# Fitting a nanobody to a GIMAP7-like GTPase

Let's begin with a proline. It sits among acidic residues in a loop of our target, GTPase IMAP family member 7-like isoform X1 from Labeo rohita, and our starting binder, a 121-residue nanobody, leans tryptophan rings against it.

Here is the target: MSKEQPPQMRIVLLGSSVSENSLVGNFILGRAAFDSEAPPDVVERVTGRLKDRHVMIINSPQLLQTNISDHQITQTVRECVHLSDPGPHVIVLLLKH

And here is the starting nanobody: QVQLVESGGGLVQAGGSLRLSCAASGFTSSDLRIWWYRQAPGKEREWVAAIYSDLGRTWYADSVKGRFTISRDNAKNTVYLQMNSLKPEDTAVYYCNVKSYDEGGTLKSYWGQGTQVTVSA

Predicted complex (target, then binder):
């Protein structure tokens, strides 16, 4: 069942660089909400506002790394799905050049 | 006034165990993100373990997986690092780092003074 006031937009940021993912998340939220020096396997969930919309951002800077194992992928995807319950509205892929 | 006090360091033989504590006080938010870092002489500081207050999620560096366990006592705002099967390579000053949001929603980072862990062969 959906909740009466879920975040209006749930965004998952997938990438390969903690610093680049953090810059994007911080840009969306307009504040330094993500730690650019956090360990890459940490998945962060932060809520805030984007142009007066209530948003939730789930940041996974490890998922698109070329050396990530299948087990890490599965675990990270499960965590992102759980954190974004009832599911993300938008998935952003932060690709290397 | 924010304060972080690490304790529990000391000298131990290889294969032994130590339990570190990080007591956090003065934070206005209960949503704390707590990391353990360590720094050996002449080396860069490295991340060891993290505990995120929502859902109690934890992460570990590969070098300590299976040997170290991070846990939190929310009632006391205290985080523990149980270190088992210690190796001489674990010798370092261990730092507690707490991340907390200010009233504007900006993530702020606070460091303790560190506690020395020395593992003898």
């Amino acid at each position: 069942m959906s909740k009466e006031q879920p975040p209006q937009m749930r965004i998952v940021l997938l990438g390969s660089s903690v610093s680049e993912n953090s810059l994007v998340g911080n840009f969306i939220l307009g504040r330094a909400a993500f730690d650019s020096e956090a360990p890459p396997d940490v998945v962060e969930r932060v809520t805030g506002r984007l142009k007066d919309r209530h948003v939730m951002i789930i940041n996974s800077p490890q998922l698109l790394q070329t050396n990530i194992s299948d087990h890490q992928i599965t675990q990270t995807v499960r965590e992102c799905v759980h954190l974004s319950d009832p599911g993300p509205h938008v998935i952003v892929l932060l690709l290397k050049h | 006034q924010v304060q972080l006090v690490e304790s529990g360091g000391g000298l131990v033989q290889a294969g032994g165990s130590l339990r570190l504590s990080c007591a956090a006080s003065g934070f206005t938010s209960s949503d704390l993100r707590i990391w353990w870092y360590r720094q050996a002489p002449g080396k860069e500081r490295e991340w060891v373990a993290a505990i995120y207050s929502d859902l109690g999620r934890t992460w570990y560096a590969d070098s300590v997986k299976g040997r170290f366990t991070i846990s939190r006592d929310n009632a006391k705002n205290t985080v523990y690092l149980q270190m088992n099967s210690l190796k001489p390579e674990d010798t370092a000053v261990y730092y507690c780092n707490v991340k907390s949001y200010d009233e504007g929603g900006t993530l702020k980072s606070y460091w303790g003074q560190g506690t020395q862990v020395t593992v003898s062969a």

That proline is P39; we number sequentially along each chain, without an antibody scheme. The site follows the target's loop from R31 to V43, continues along a strand from E44 to V46, and reaches a helix bearing E79, H82 and L83.

Every structure and binding outcome here is computed, not measured. We compare each variant with the reference, the best design so far, which at first is the starting nanobody.

## R33V

We start in CDR1, where the binder's R33 forms a salt bridge with the target's E44. Applied to this binder, R33V is predicted to be highly detrimental to binding. The variant has no reliable placement on the target, so we cannot read its contacts. Valine is short and uncharged, and presumably leaves E44 without a partner. We keep arginine.

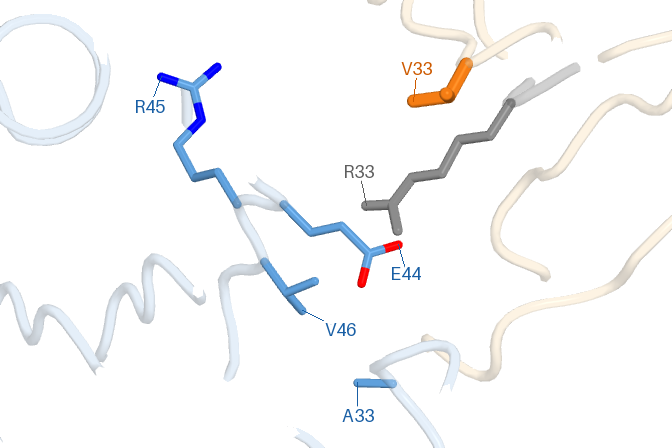
R33V near the target's A33, E44, R45 and V46, with the old side chain in gray, the new one in orange and target residues in blue. Each close-up shows one of several predicted models, with close polar atoms joined by dashes; the text counts only contacts that most of the models share.

## Y101F/G104Y

Now to CDR3. The binder's Y101 rests on the target's A33 and hydrogen-bonds to its backbone, while G104 only grazes the target's R31. Compared with the reference, Y101F/G104Y produces much tighter predicted binding, and becomes our new reference.

F101 gives up the hydrogen bond but lies against both A33 and V46 of the target, while Y104 still hardly meets R31. Elsewhere, the binder's W59 stops packing against the target's D41. A plain phenyl ring plausibly suits the nonpolar A33 and V46 patch, although this variant cannot separate the two mutations.

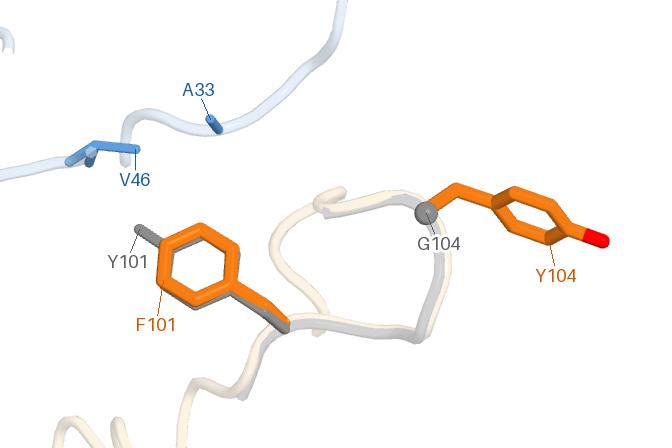
Y101F/G104Y, with the target's A33 and V46.

## Y104G/L107F

The binder's Y104 skims the target's R31, whereas L107 nestles against the target's A33 and D35 and pairs backbone to backbone with A32. Carrying Y104G/L107F, the binder is expected to attach far less firmly. No trustworthy arrangement of the complex emerges. Perhaps phenylalanine is too bulky to preserve that backbone pairing, but position 104 changes too. The reference stands.

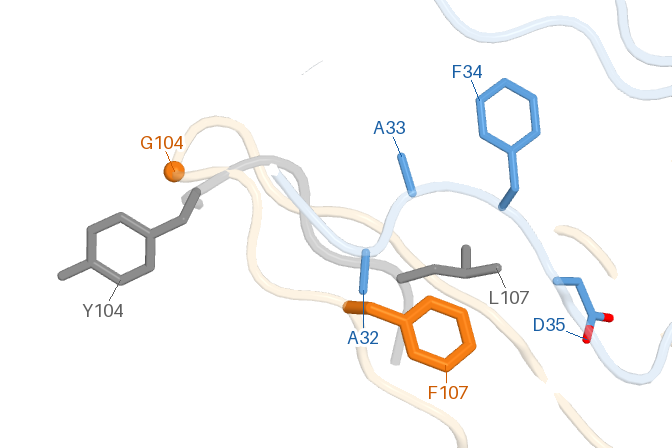
Y104G/L107F laid onto the earlier design's pose, beside the target's A32, A33, F34 and D35.

## D54Y/W59L

In CDR2, the binder's D54 makes a salt bridge with the target's R45, and W59 covers the target's V42 while hydrogen-bonding to the backbone of D41. Looking at D54Y/W59L, the predicted verdict is strongly unfavorable. The modelled complex is too uncertain to inspect. Tyrosine lacks the negative charge and leucine lacks the indole's hydrogen-bond donor, so either loss could matter. We take neither forward.

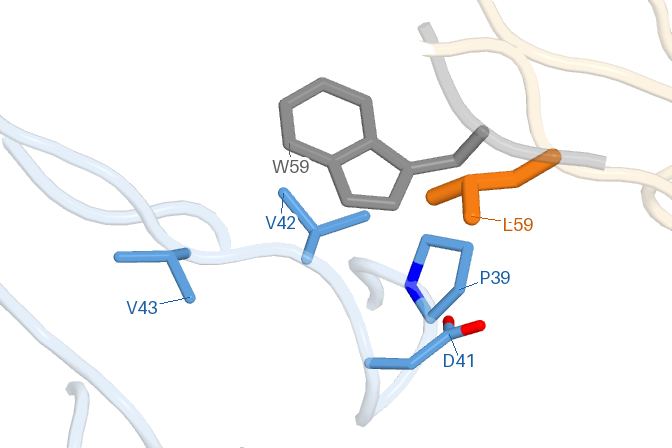
The W59L mutation, with the target's P39, D41, V42 and V43.

## W35Y

Back to our proline. In the reference, W35 of CDR1 touches the target's A38, P39 and V42. We make W35Y, and predicted affinity worsens.

Y35 stays on P39 and adds a hydrogen bond to the target's D35, and the binder's W59 regains its packing against D41. However, the smaller ring no longer reaches A38 or V42. In this setting, the gains apparently fail to repay that loss, and the reference is unchanged.

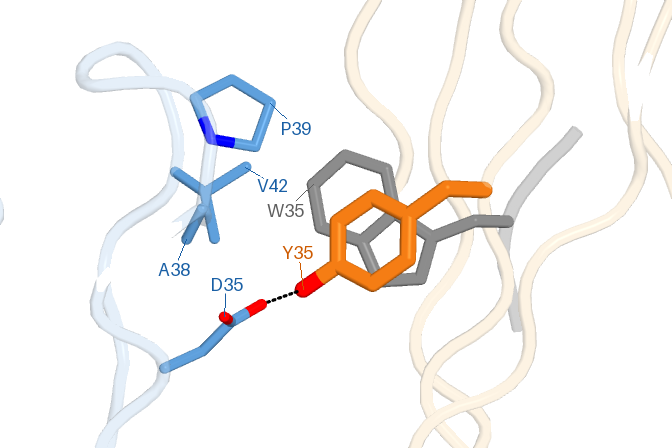
W35Y among the target's D35, A38, P39 and V42.

## G105N

The binder's G105, in CDR3, uses its backbone to hydrogen-bond with the target's R31. In this binder, G105N is predicted to be detrimental. Asparagine keeps the bond and even adds packing against R31, so the contacts don't explain the result. Glycine may allow a backbone shape that other residues find costly, and it stays.

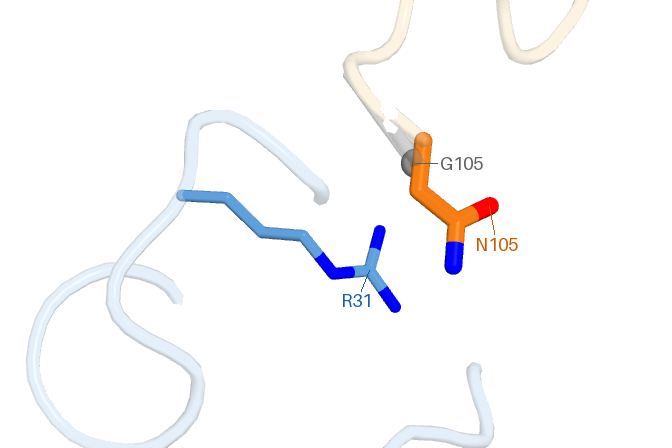
G105N beside the target's R31.

## Y52F

The binder's Y52, in CDR2, sits against the target's V42. Set against the reference, Y52F produces tighter predicted binding, and we carry it forward. F52 touches the same valine, so no new contact accounts for the gain. One possibility is that the tyrosine hydroxyl is partly shielded from water without finding a partner, a cost phenylalanine avoids.

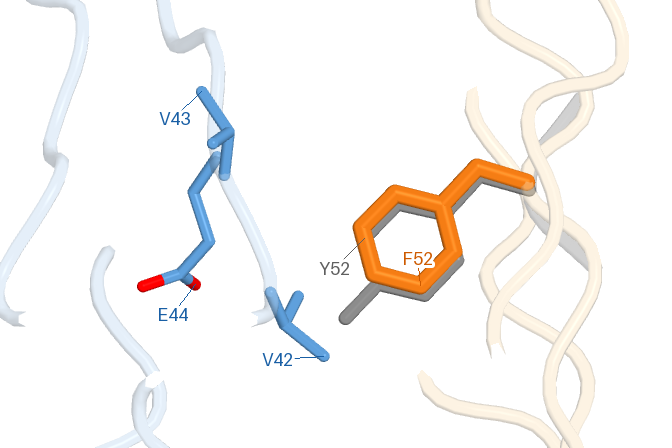
Y52F, with the target's V42, V43 and E44.

## Y104G

Next we change only the binder's Y104, which brushes the target's R31. With Y104G, the binder is expected to attach about as firmly as before. Glycine is just as peripheral, and the reference keeps tyrosine.

This helps us read the earlier pairs. If position 104 matters as little there as here, Y101F probably supplies the gain in its pair, and L107F the loss in the other.

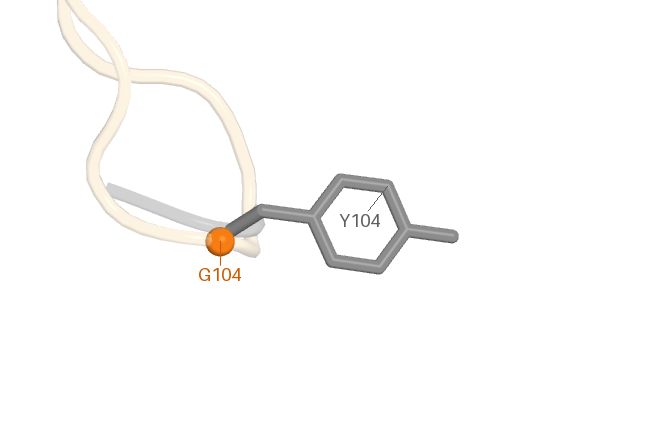
Y104G, with no target residue close enough to be drawn.

## W35Y in the presence of F52

The binder's W35 still touches the target's A38, P39 and V42, but the reference now carries F52. We make W35Y again, and predicted affinity improves. This variant becomes the reference.

Y35 rests on P39, this time without a hydrogen bond to the target's D35. The binder's framework residue W47 picks up the target's D41, and F52 reaches the target's E44, while the binder's T106 eases off A32.

Notice that the two W35Y variants differ only at position 52. The smaller ring may let the interface settle differently, in a way that pays off with phenylalanine there. A mutation's predicted effect can reverse with its background.

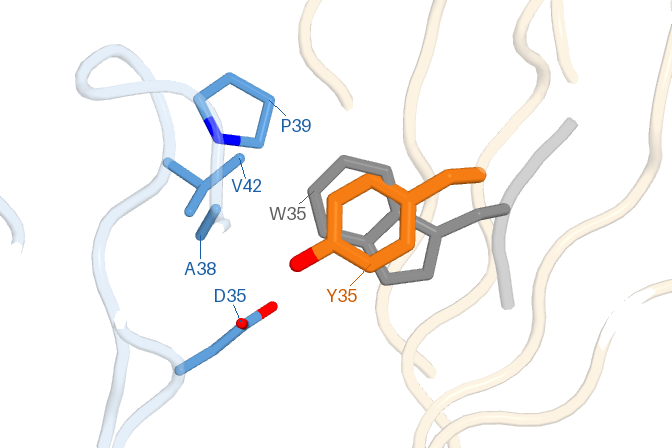
W35Y in the F52 background, with the target's D35, A38, P39 and V42.

## F52L

The binder's F52 now spans the target's V42 and E44. For F52L, the computed verdict on binding is strongly unfavorable, so phenylalanine stays.

Leucine keeps V42 but loses E44, and the changes spread through CDR2. The binder's R57 lets go of the target's V43 backbone and L83, and W59 loses its packing on the target's D41, although the binder's L55 gains contact with R45 and L83. A flat aromatic ring at 52 seems to hold its neighbors in position.

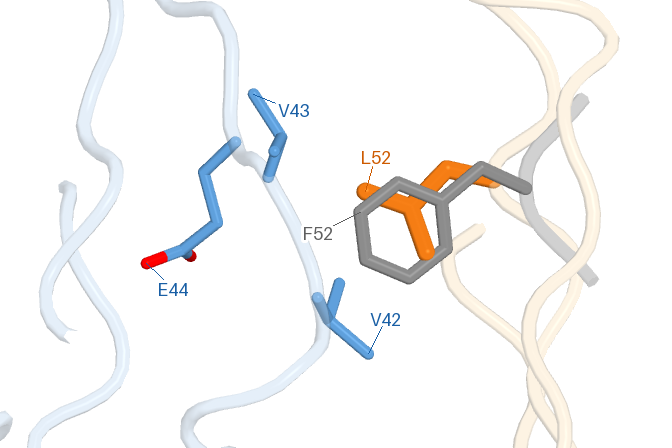
F52L next to the target's V42, V43 and E44.

## R57M/W59F

The binder's R57 forms a salt bridge with the target's E79, leans on L83 and hydrogen-bonds to the V43 backbone. Its neighbor W59 lies across the target's D41, V42 and V43 and bonds to the D41 backbone. We introduce R57M/W59F, and modelled affinity falls.

M57 retains only L83, and F59 only V42 and V43. The binder's F52 also slips off E44, and its D62 comes near the target's like-charged D41. Nonpolar packing apparently cannot replace the polar interactions, though we can't divide the blame. Both mutations are dropped.

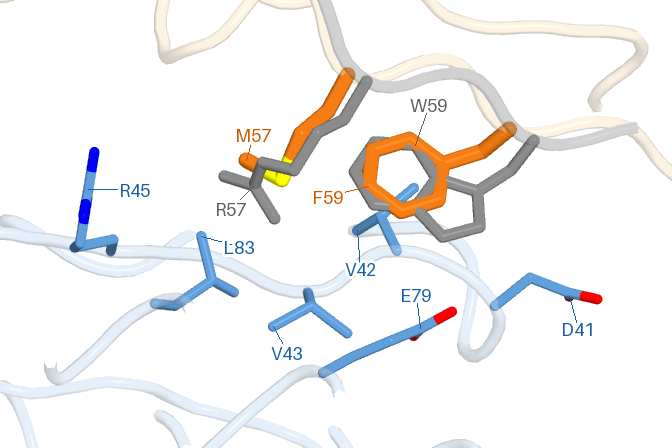
R57M/W59F, with the target's D41, V42, V43, R45, E79 and L83.

## R57Y/F101Y

Here we change R57, the binder's link to the target's V43, E79 and L83, together with F101, which covers the target's A33 and V46. Applied to the reference, R57Y/F101Y is predicted to weaken binding, and is set aside.

Y57 lies along the target's E79, H82 and L83 and hydrogen-bonds to H82, but the salt bridge and the V43 bond are gone. Y101 trades V46 for a bond to the A33 backbone. Elsewhere, the binder's R33 packs against E44 but releases the R45 backbone, its Y35 bonds to D35, its L55 meets L83, and its L107 leaves A33. The new contacts seem to be worth less than those they replace.

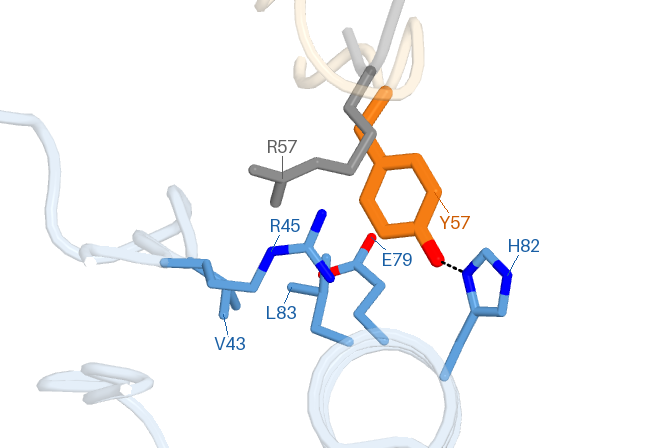
The R57Y mutation, with the target's V43, R45, E79, H82 and L83.

## T106W

The binder's T106, in CDR3, now makes only glancing contact with the target's A32. Relative to the reference, T106W gives roughly equivalent predicted binding. Tryptophan does settle against the target's R31 and A32, but packing at this edge of the site appears to add little. Threonine remains.

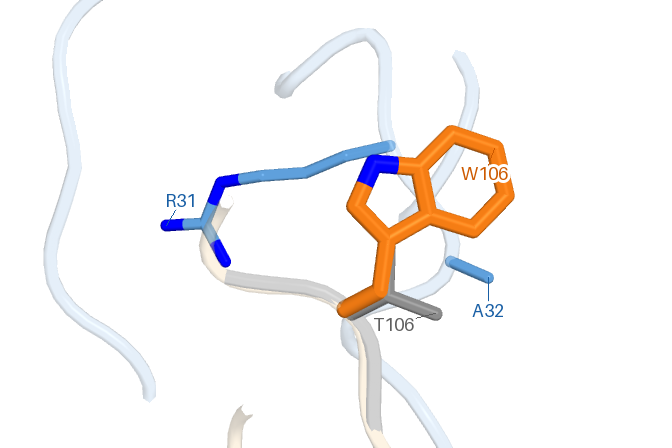
T106W beside the target's R31 and A32.

## D31F/R57G

The binder's D31, in CDR1, scarcely reaches the target's R45, while R57 engages the target's V43, E79 and L83. Carrying D31F/R57G, the binder is expected to hold on far less firmly.

Neither new residue keeps a steady contact. The binder's T106 returns to A32, but its D54 loses the salt bridge to R45. Removing the arginine side chain is the likelier cause, though D31F may contribute. We keep the reference.

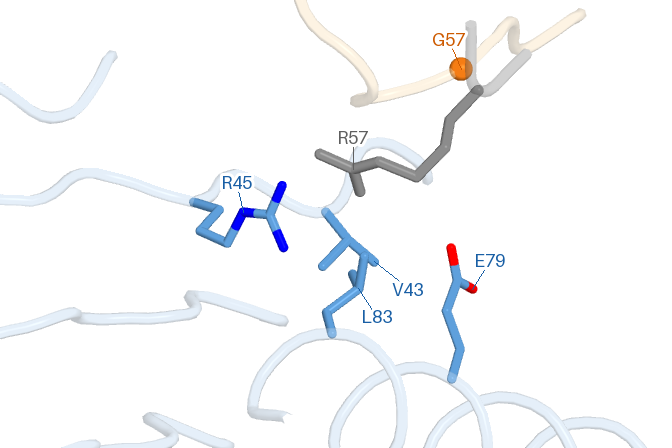
The R57G mutation, with the target's V43, R45, E79 and L83.

## D31Y/L55N

The binder's D31 and L55 both lie at the fringe of the target's R45, and L55, in CDR2, also skirts H82 and L83. Looking at D31Y/L55N, the predicted verdict is heavily unfavorable, and neither is kept.

Neither replacement makes a lasting contact. The binder's T106 regains A32, but its hold on the target's strand loosens: R33 loses the R45 backbone, F52 loses E44, and D54 loses its salt bridge with R45. One or both of the original residues may therefore support the neighbors that make these contacts.

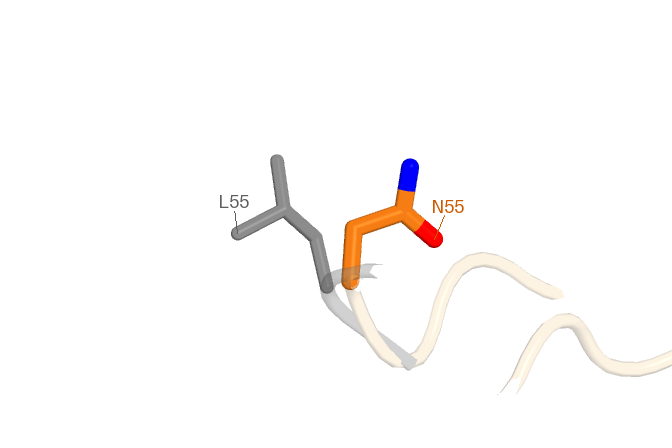
The L55N mutation, with the old binder laid onto the new pose and no target residue near enough to draw.

## D54K/G105A

The binder's D54 pairs with the target's R45, and the backbone of its G105 bonds to the target's R31. We make D54K/G105A, and computed affinity declines, leaving the reference in place.

K54 finds no stable partner, and the binder's R57 loses the V43 backbone and L83. A105 keeps its bond and adds packing on R31, just as asparagine does. A positive charge facing R45 is a plausible liability, and so is the loss of glycine's flexibility.

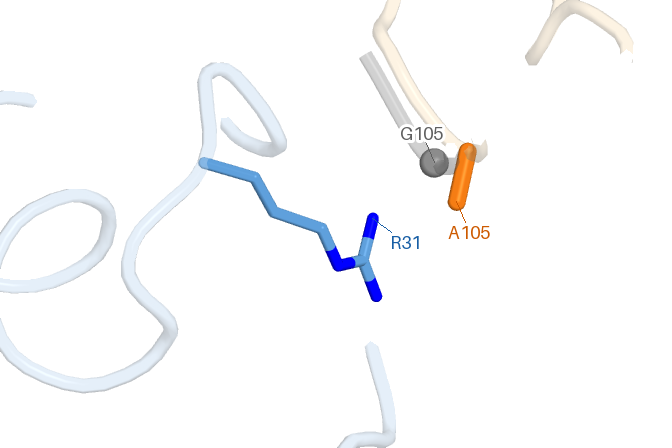
The G105A mutation beside the target's R31.

## What this target wants from a binder

Our best design carries W35Y/Y52F/Y101F/G104Y. It is predicted to bind far better than the starting nanobody, and its interface is modelled with confidence.

Here is its sequence: QVQLVESGGGLVQAGGSLRLSCAASGFTSSDLRIYWYRQAPGKEREWVAAIFSDLGRTWYADSVKGRFTISRDNAKNTVYLQMNSLKPEDTAVYYCNVKSFDEYGTLKSYWGQGTQVTVSA

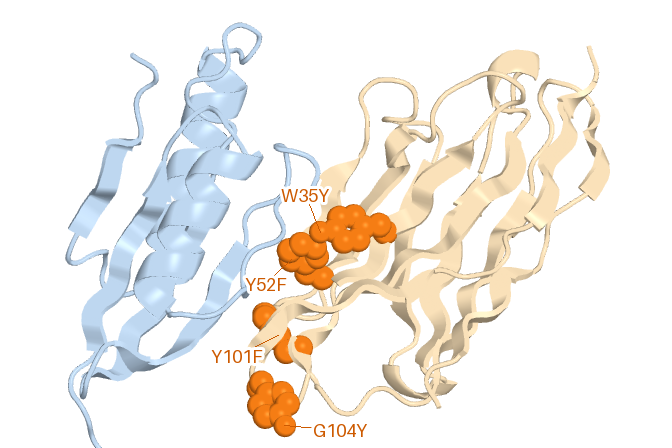
The whole final complex, with the target in pale blue, the binder in pale orange and the W35Y/Y52F/Y101F/G104Y side chains as orange spheres.

So what should you take away? The predictions favor complementary charges, with the binder's R33, D54 and R57 facing the target's E44, R45 and E79, respectively. The binder's K99 likewise pairs with D35, though no variant tests it.

Between those charges, they favor aromatic rings on the binder: phenylalanine at 52 against V42 and E44, probably phenylalanine at 101 against A33 and V46, and tryptophan at 59 along D41 to V43. Our proline is met by the binder's W47 and Y35, with tyrosine preferred only once F52 is present. In CDR3, glycine at 105 and probably leucine at 107 suit the backbone bonds to the target's loop, while 104 and 106 tolerate both small and large side chains.

The predictions argue against removing or reversing the paired charges, putting leucine at 52, or adding bulk at 105 or 107. They also suggest care with the binder's D31 and L55, which hardly touch the target yet are costly to replace together.